The target was an ester cyclase with this sequence: MEAENAHDFERCIAMFAHPRYEIIATGEVWDGHSGVNALLQENKKGFPDFRFHPESFHHSAEAVIVEGRFTGTHSGNWRGLPPTGRKVDFRLIIVFQFEGEQMVCERTYFDIGTPLRQLGVARDPNSRVGKLATAFNHPVVVGRAMIRSALNR

The starting design was a 66-residue minibinder: MDELTREFFEMMEDPDFDFRNEKDKKLFTKIFREMADRLSENRDNPEKAKLYNDILIALVNKDILW

All structures and binding effects described here were predicted by computation, and none was measured in an experiment.

## Variant 1: T29K and N61T

The predicted affinity of the T29K, N61T variant fell below that of the starting design, which remained the reference (the best design so far). Binder Thr29, on helix 2, had packed against target Phe98, while binder Asn61, on helix 3, had only grazed target Phe52 and Pro54. A charged lysine may sit poorly beside an aromatic patch, but the variant could not be placed reliably, so the cause was uncertain.

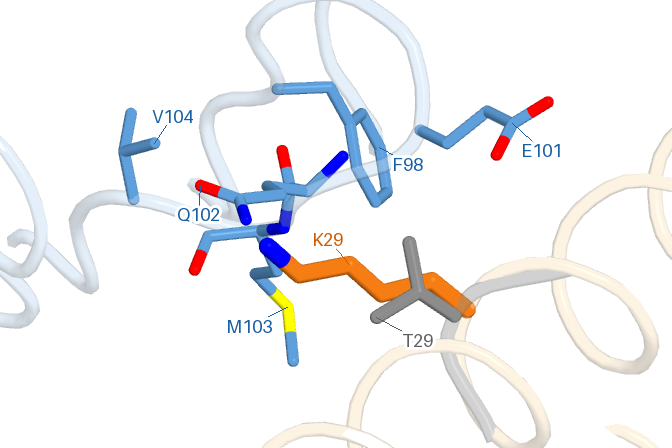
T29K laid onto the earlier design's pose near target Phe98, Glu101 and Gln102, with the old side chain gray, the new one orange and target residues blue. Here and below, any dashes link polar atoms that lie close in one sampled model; some don't hold up in repeat predictions, and the text doesn't count them.

## Variant 2: R20L and R33K

Introducing R20L and R33K gave looser predicted binding, and neither was kept. Binder Arg20, in a loop, had made no consistent contact, whereas Arg33, on helix 2, had hydrogen-bonded to the backbone of target Ala61 and Gly100 and lain against Phe98. Lysine is shorter and lacks arginine's broad guanidinium group, making R33K the likelier cause, although no dependable pose emerged.

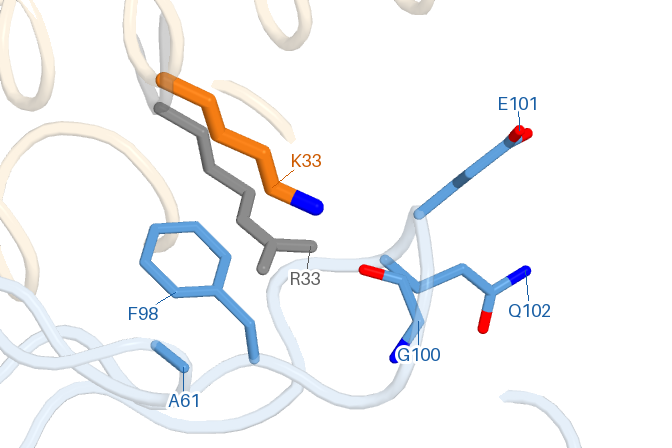
R33K laid onto the earlier design's pose, near target Ala61, Phe98 and Gly100.

## Variant 3: D63F

With D63F, the modelled complex seemed more tightly bound, and this variant became the reference. Binder Asp63, on helix 3, had held a negative charge close to target Glu106. The phenylalanine only brushed target Cys12 and Met15, so relief of repulsion may have mattered more than its own packing. Elsewhere, binder Phe19, Thr29 and Ala36 gained contacts with target Ala14, Glu101 and Val64, respectively.

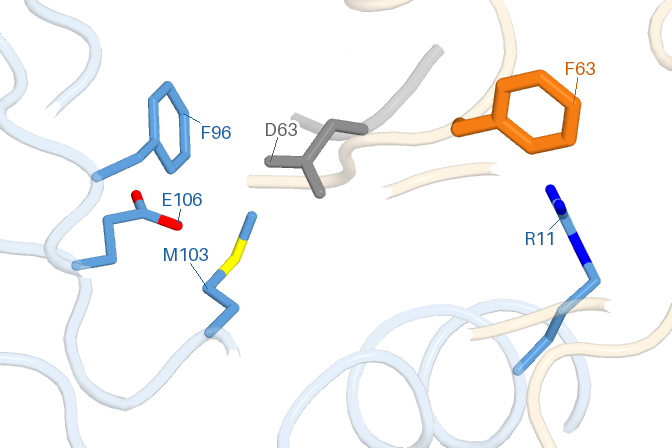
D63F with target Arg11, Phe96, Met103 and Glu106.

## Variant 4: S40R and F63D

When S40R and F63D were made, binding was predicted to be far poorer, and both were discarded. F63D restored the acid that had sat near target Glu106. S40R put a long, charged side chain on binder helix 2, where serine had just reached target His59. Since the loss exceeded the earlier gain from D63F, the arginine may have added to it, but there was no trustworthy pose to check.

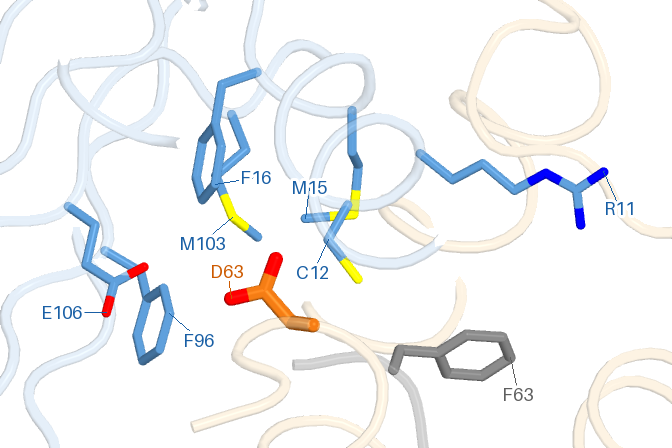
F63D with target Cys12, Met15 and Glu106.

## Variant 5: R33I and F63T

The computed affinity of the R33I, F63T variant appeared lower than that of the reference, which stood. Isoleucine cannot make the side-chain hydrogen bonds that binder Arg33 had offered the target backbone. Threonine kept binder position 63 neutral but removed the ring near target Cys12 and Met15. Either change could have hurt, and the binder's placement was too uncertain to separate them.

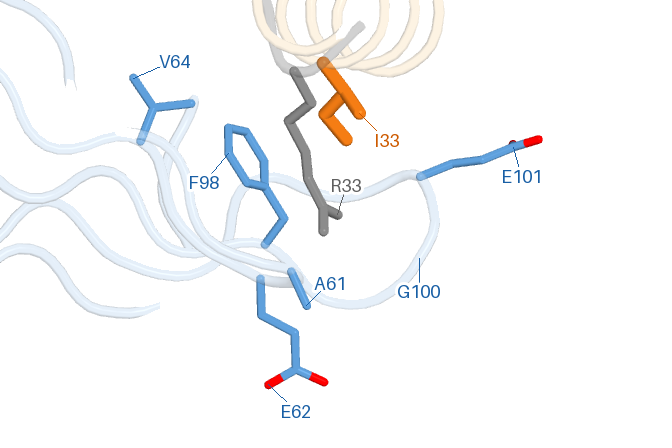
R33I with target Ala61, Phe98 and Gly100.

## Variant 6: E22R and I57W

The predicted affinity of the E22R, I57W variant sank far below the reference, and the pair was dropped. Binder Glu22, on helix 2, had only skimmed target Gln102, but binder Ile57, on helix 3, had packed against target Pro54 and Phe57. Tryptophan may be too bulky for that spot, though without a reliable pose the charge reversal could not be ruled out.

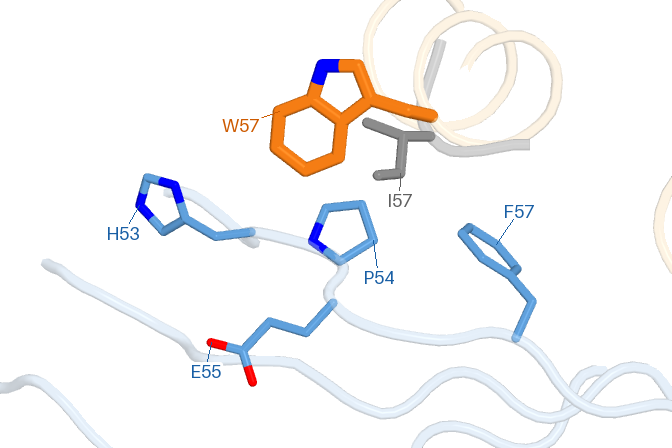
I57W with target His53, Pro54, Glu55 and Phe57.

## Variant 7: I57V and I64T

Introducing I57V and I64T loosened predicted binding, so the reference stayed. Binder Val57 still met target Pro54 and Phe57, and Thr64, in the binder's C-terminal loop, still met target Phe96. Binder Phe28 even gained packing against target Met15, so the contacts did not explain the loss. One possibility is that both replacements buried less nonpolar surface than isoleucine.

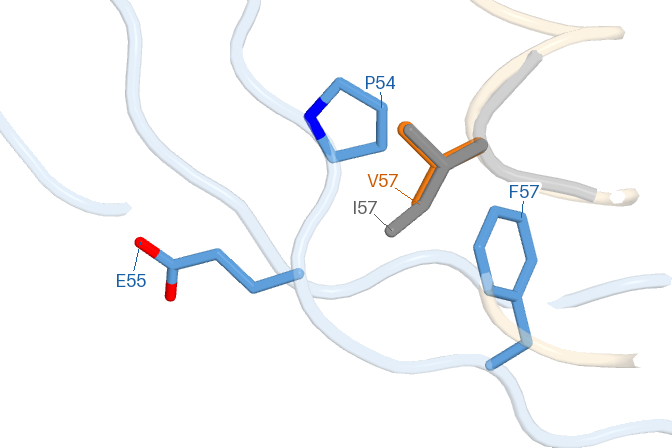
I57V with target Pro54, Glu55 and Phe57.

## Variant 8: K25Y and T29Y

With K25Y and T29Y, the modelled complex seemed about as tightly bound as the reference, which was retained. On binder helix 2, Lys25 had hydrogen-bonded to the backbone of target Ala14 and packed against Met15; tyrosine lay against target Gln102 instead. Binder Tyr29 kept threonine's contacts with target Phe98 and Glu101.

Nearby, binder Arg33 traded target Gly100 and Phe98 for a backbone hydrogen bond at Ser60, binder Phe32 lost target Met103, and binder Lys26 gained target Glu101. These exchanges may have roughly cancelled.

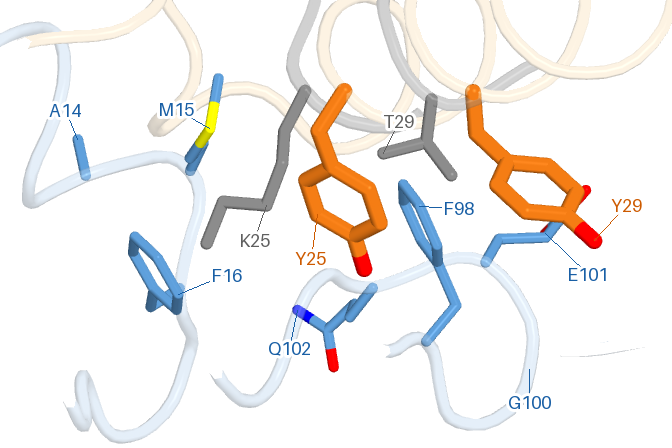
K25Y and T29Y with target Ala14, Met15, Phe98, Glu101 and Gln102.

## Variant 9: F32L

When F32L was made, binding was expected to be poorer, and phenylalanine was kept. From helix 2, binder Phe32 had spanned a hydrophobic patch formed by target Val64, Phe96, Phe98 and Met103. Leucine reached only target Val64, and binder Ala36 lost its contact with that residue. This single mutation suggested that being nonpolar was not enough here: the patch seemed to need the breadth of a ring.

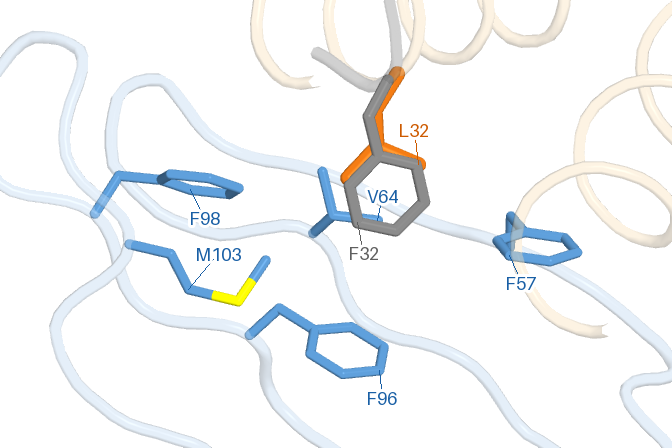
F32L with target Val64, Phe96, Phe98 and Met103.

## Variant 10: D37R and W66V

The computed affinity of the D37R, W66V variant appeared far higher than that of the reference, and both mutations were carried forward. On binder helix 2, Arg37 kept aspartate's packing against target His59 but lost its hydrogen bond. At the binder's C-terminus, Val66 kept tryptophan's contacts with target Phe52, Phe70 and Ile94 while giving up Glu106.

The backbone of binder Leu65 gained a hydrogen bond to target Tyr21, and binder Lys26 packed against target Glu101. Binder Leu65 and Asn53 lost contacts with target Asp8 and Glu55, respectively. The smaller valine may have let the tail settle better, but neither mutation was tested alone.

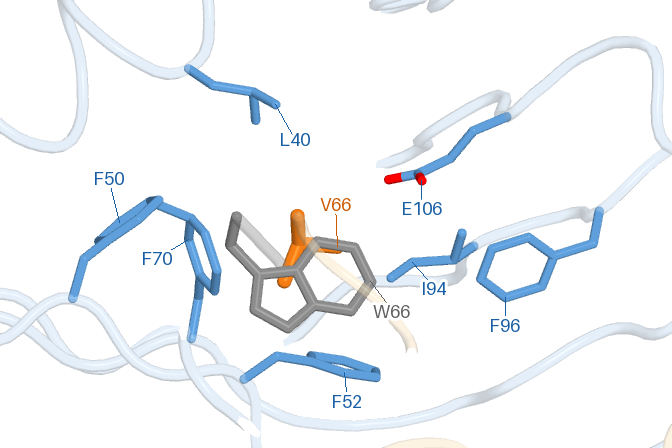
W66V with target Phe52, Phe70, Ile94 and Glu106.

## Variant 11: L65N and V66G

The predicted affinity of the L65N, V66G variant dropped far below the new reference, and both were rejected. Binder Leu65 had nestled against target Phe9, Cys12 and Leu40. Asparagine left that site and the Tyr21 hydrogen bond, lying against target Arg51 and Phe52 and bonding to the latter's backbone. Binder Gly66 made no lasting contact.

Binder Phe28 and Phe63 gained packing around target Met15, while binder Phe19 and Lys26 lost some of theirs. Removing the tail's hydrophobic anchors probably outweighed the gains.

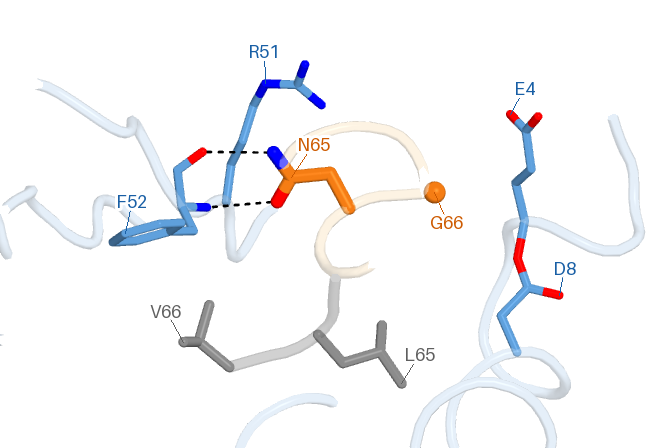
L65N and V66G, with the old binder laid onto the new pose, near target Arg51 and Phe52.

## Variant 12: R33K and N53D

Introducing R33K and N53D led to looser predicted binding, leaving the reference unchanged. Binder Lys33 kept target Phe98 and the Gly100 backbone bond but missed Ala61, consistent with arginine being the better bridge. On binder helix 3, Asn53 had packed against target Phe57; aspartate only grazed it and Glu55, whose like charge may have been unfavorable.

Binder Lys26 also lost its salt bridge to target Glu101, and binder Leu65 its bond to target Tyr21, although binder Val66 gained target Phe50 and Arg51.

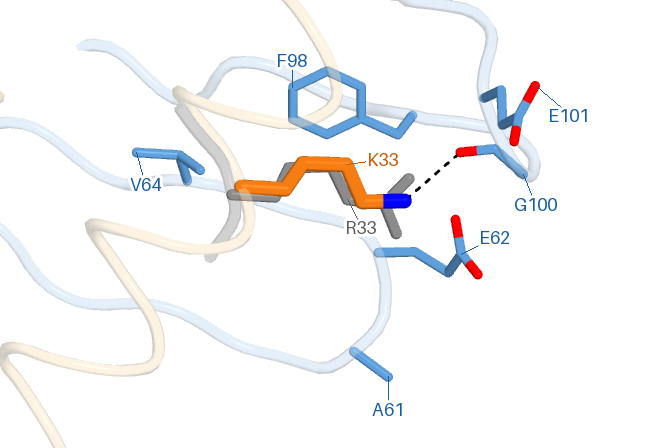
R33K with target Ala61, Phe98, Gly100 and Glu101.

## Variant 13: K26R and F28M

With K26R and F28M, the modelled complex seemed more loosely bound, and neither was adopted. On binder helix 2, Arg26 preserved the salt bridge to target Glu101 but lost lysine's packing against it. Binder Met28 packed against target Met15, whereas phenylalanine had only brushed target Met103, and binder Phe19 gained target Arg11. With gains alongside the lost packing, the contacts offered no clear explanation.

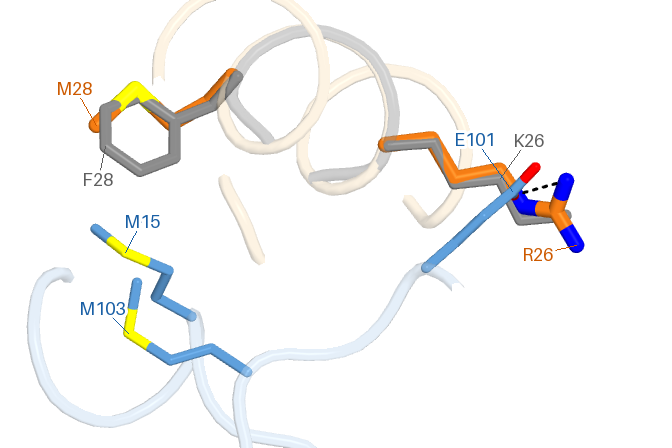
K26R and F28M with target Met15, Glu101 and Met103.

## Variant 14: K25I and L65G

When K25I and L65G were made, binding was predicted to be far poorer, and the reference held. Binder Ile25 lost the hydrogen bond to target Ala14 and the packing against Met15, keeping only glancing contacts. Binder Gly65 scarcely reached target Cys12 and lost Phe9, Leu40 and the Tyr21 bond. Since variant 8 had tolerated replacing Lys25, the emptied hydrophobic site was the likelier main cause.

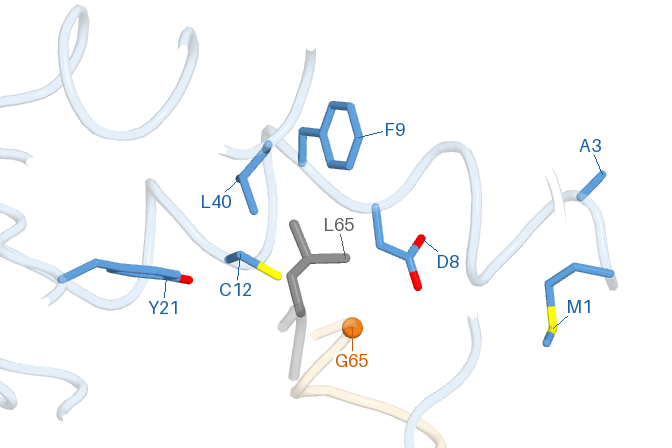
L65G with target Phe9, Cys12, Tyr21 and Leu40.

## Variant 15: T29I and L65V

The computed affinity of the T29I, L65V variant appeared higher, and it became the reference. Binder Ile29 kept target Phe98 and added Gln102. Binder Val65 retained target Phe9, Cys12, Leu40 and the Tyr21 bond, and added Ala3. Binder Phe19 and Phe28 gained target Cys12 and Met15, respectively, while binder Lys26 lost its packing against target Glu101. Broader nonpolar contact plausibly explained the gain, though the credit could not be divided.

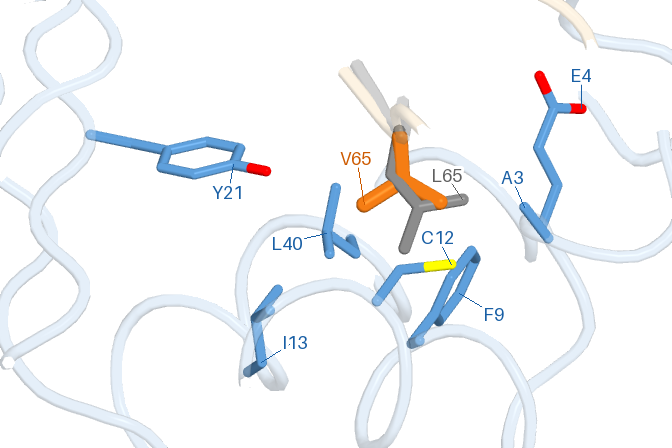
L65V with target Ala3, Phe9, Cys12, Tyr21 and Leu40.

## Variant 16: L39K

The predicted affinity of the L39K variant stayed about level with the reference, so leucine remained. On helix 2, binder Leu39 had packed against target Phe57; lysine instead hydrogen-bonded to target Ser56 and the Phe57 backbone. Binder Asn53 gained bonds to the backbone of target Glu55 and Phe57, while binder Arg43 and Ile57 lost their contacts with target Phe57. The new polar contacts seemed to offset those losses.

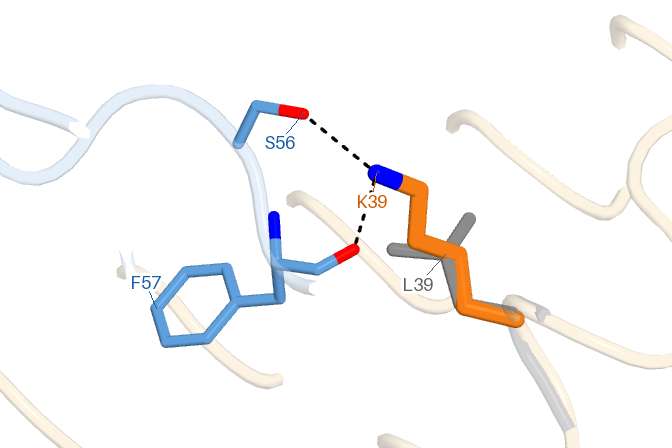
L39K with target Ser56 and Phe57.

## Variant 17: F32L and V66G

Introducing F32L and V66G gave far looser predicted binding, and both were set aside. Binder Leu32 again reached only target Val64. Binder Gly66 lost target Phe52 and Ile94, merely skimming Phe50 and Arg51, and neighboring Val65 on the binder lost its bond to target Tyr21. F32L alone had cost less in an earlier reference, suggesting that the terminal side chain mattered too, perhaps by steadying the tail.

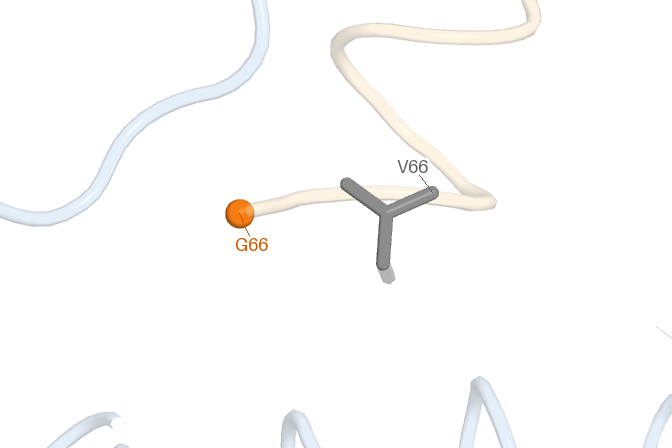
V66G, with the old binder laid onto the new pose and no target residue close enough to be drawn.

## The final design and the target's preferences

The best design overall was variant 15, which carried T29I, D37R, D63F, L65V and W66V and was predicted to bind far better than the start. Its sequence was: MDELTREFFEMMEDPDFDFRNEKDKKLFIKIFREMARRLSENRDNPEKAKLYNDILIALVNKFIVV

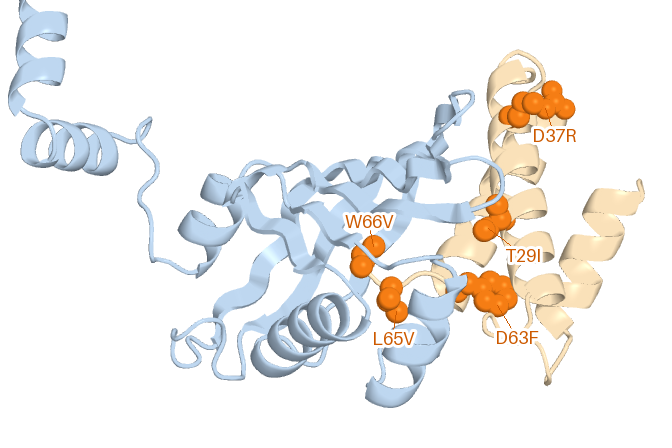
The whole final complex, with the target pale blue, the binder pale orange and the side chains that differ from the start as orange spheres.

On binder helix 2, the predictions favored an aromatic ring at position 32 to cover target Val64, Phe96, Phe98 and Met103, and arginine at 33 to bridge the backbone of target Ala61 and Gly100. Binder Ile29 against target Phe98 and binder Arg37 against target His59 were also favored, though each arrived with another mutation. Binder position 39 accepted leucine or lysine.

On binder helix 3, nonpolar Leu56, Ile57 and Val60 together covered target Phe52, Pro54 and Phe57, and position 63 did better with phenylalanine than aspartate. In the binder's tail, the predictions favored isoleucine at 64 and compact hydrophobic residues at 65 and 66. The valine at 65 faced target Phe9, Cys12 and Leu40, with its backbone bonded to Tyr21, and the one at 66 faced target Phe52 and Ile94.

The predictions argued against an acid near target Glu106 and against shrinking binder Phe32. With the weaker evidence of paired mutations, they also disfavored replacing binder Arg33 or Ile57, and putting glycine or polar side chains in the tail.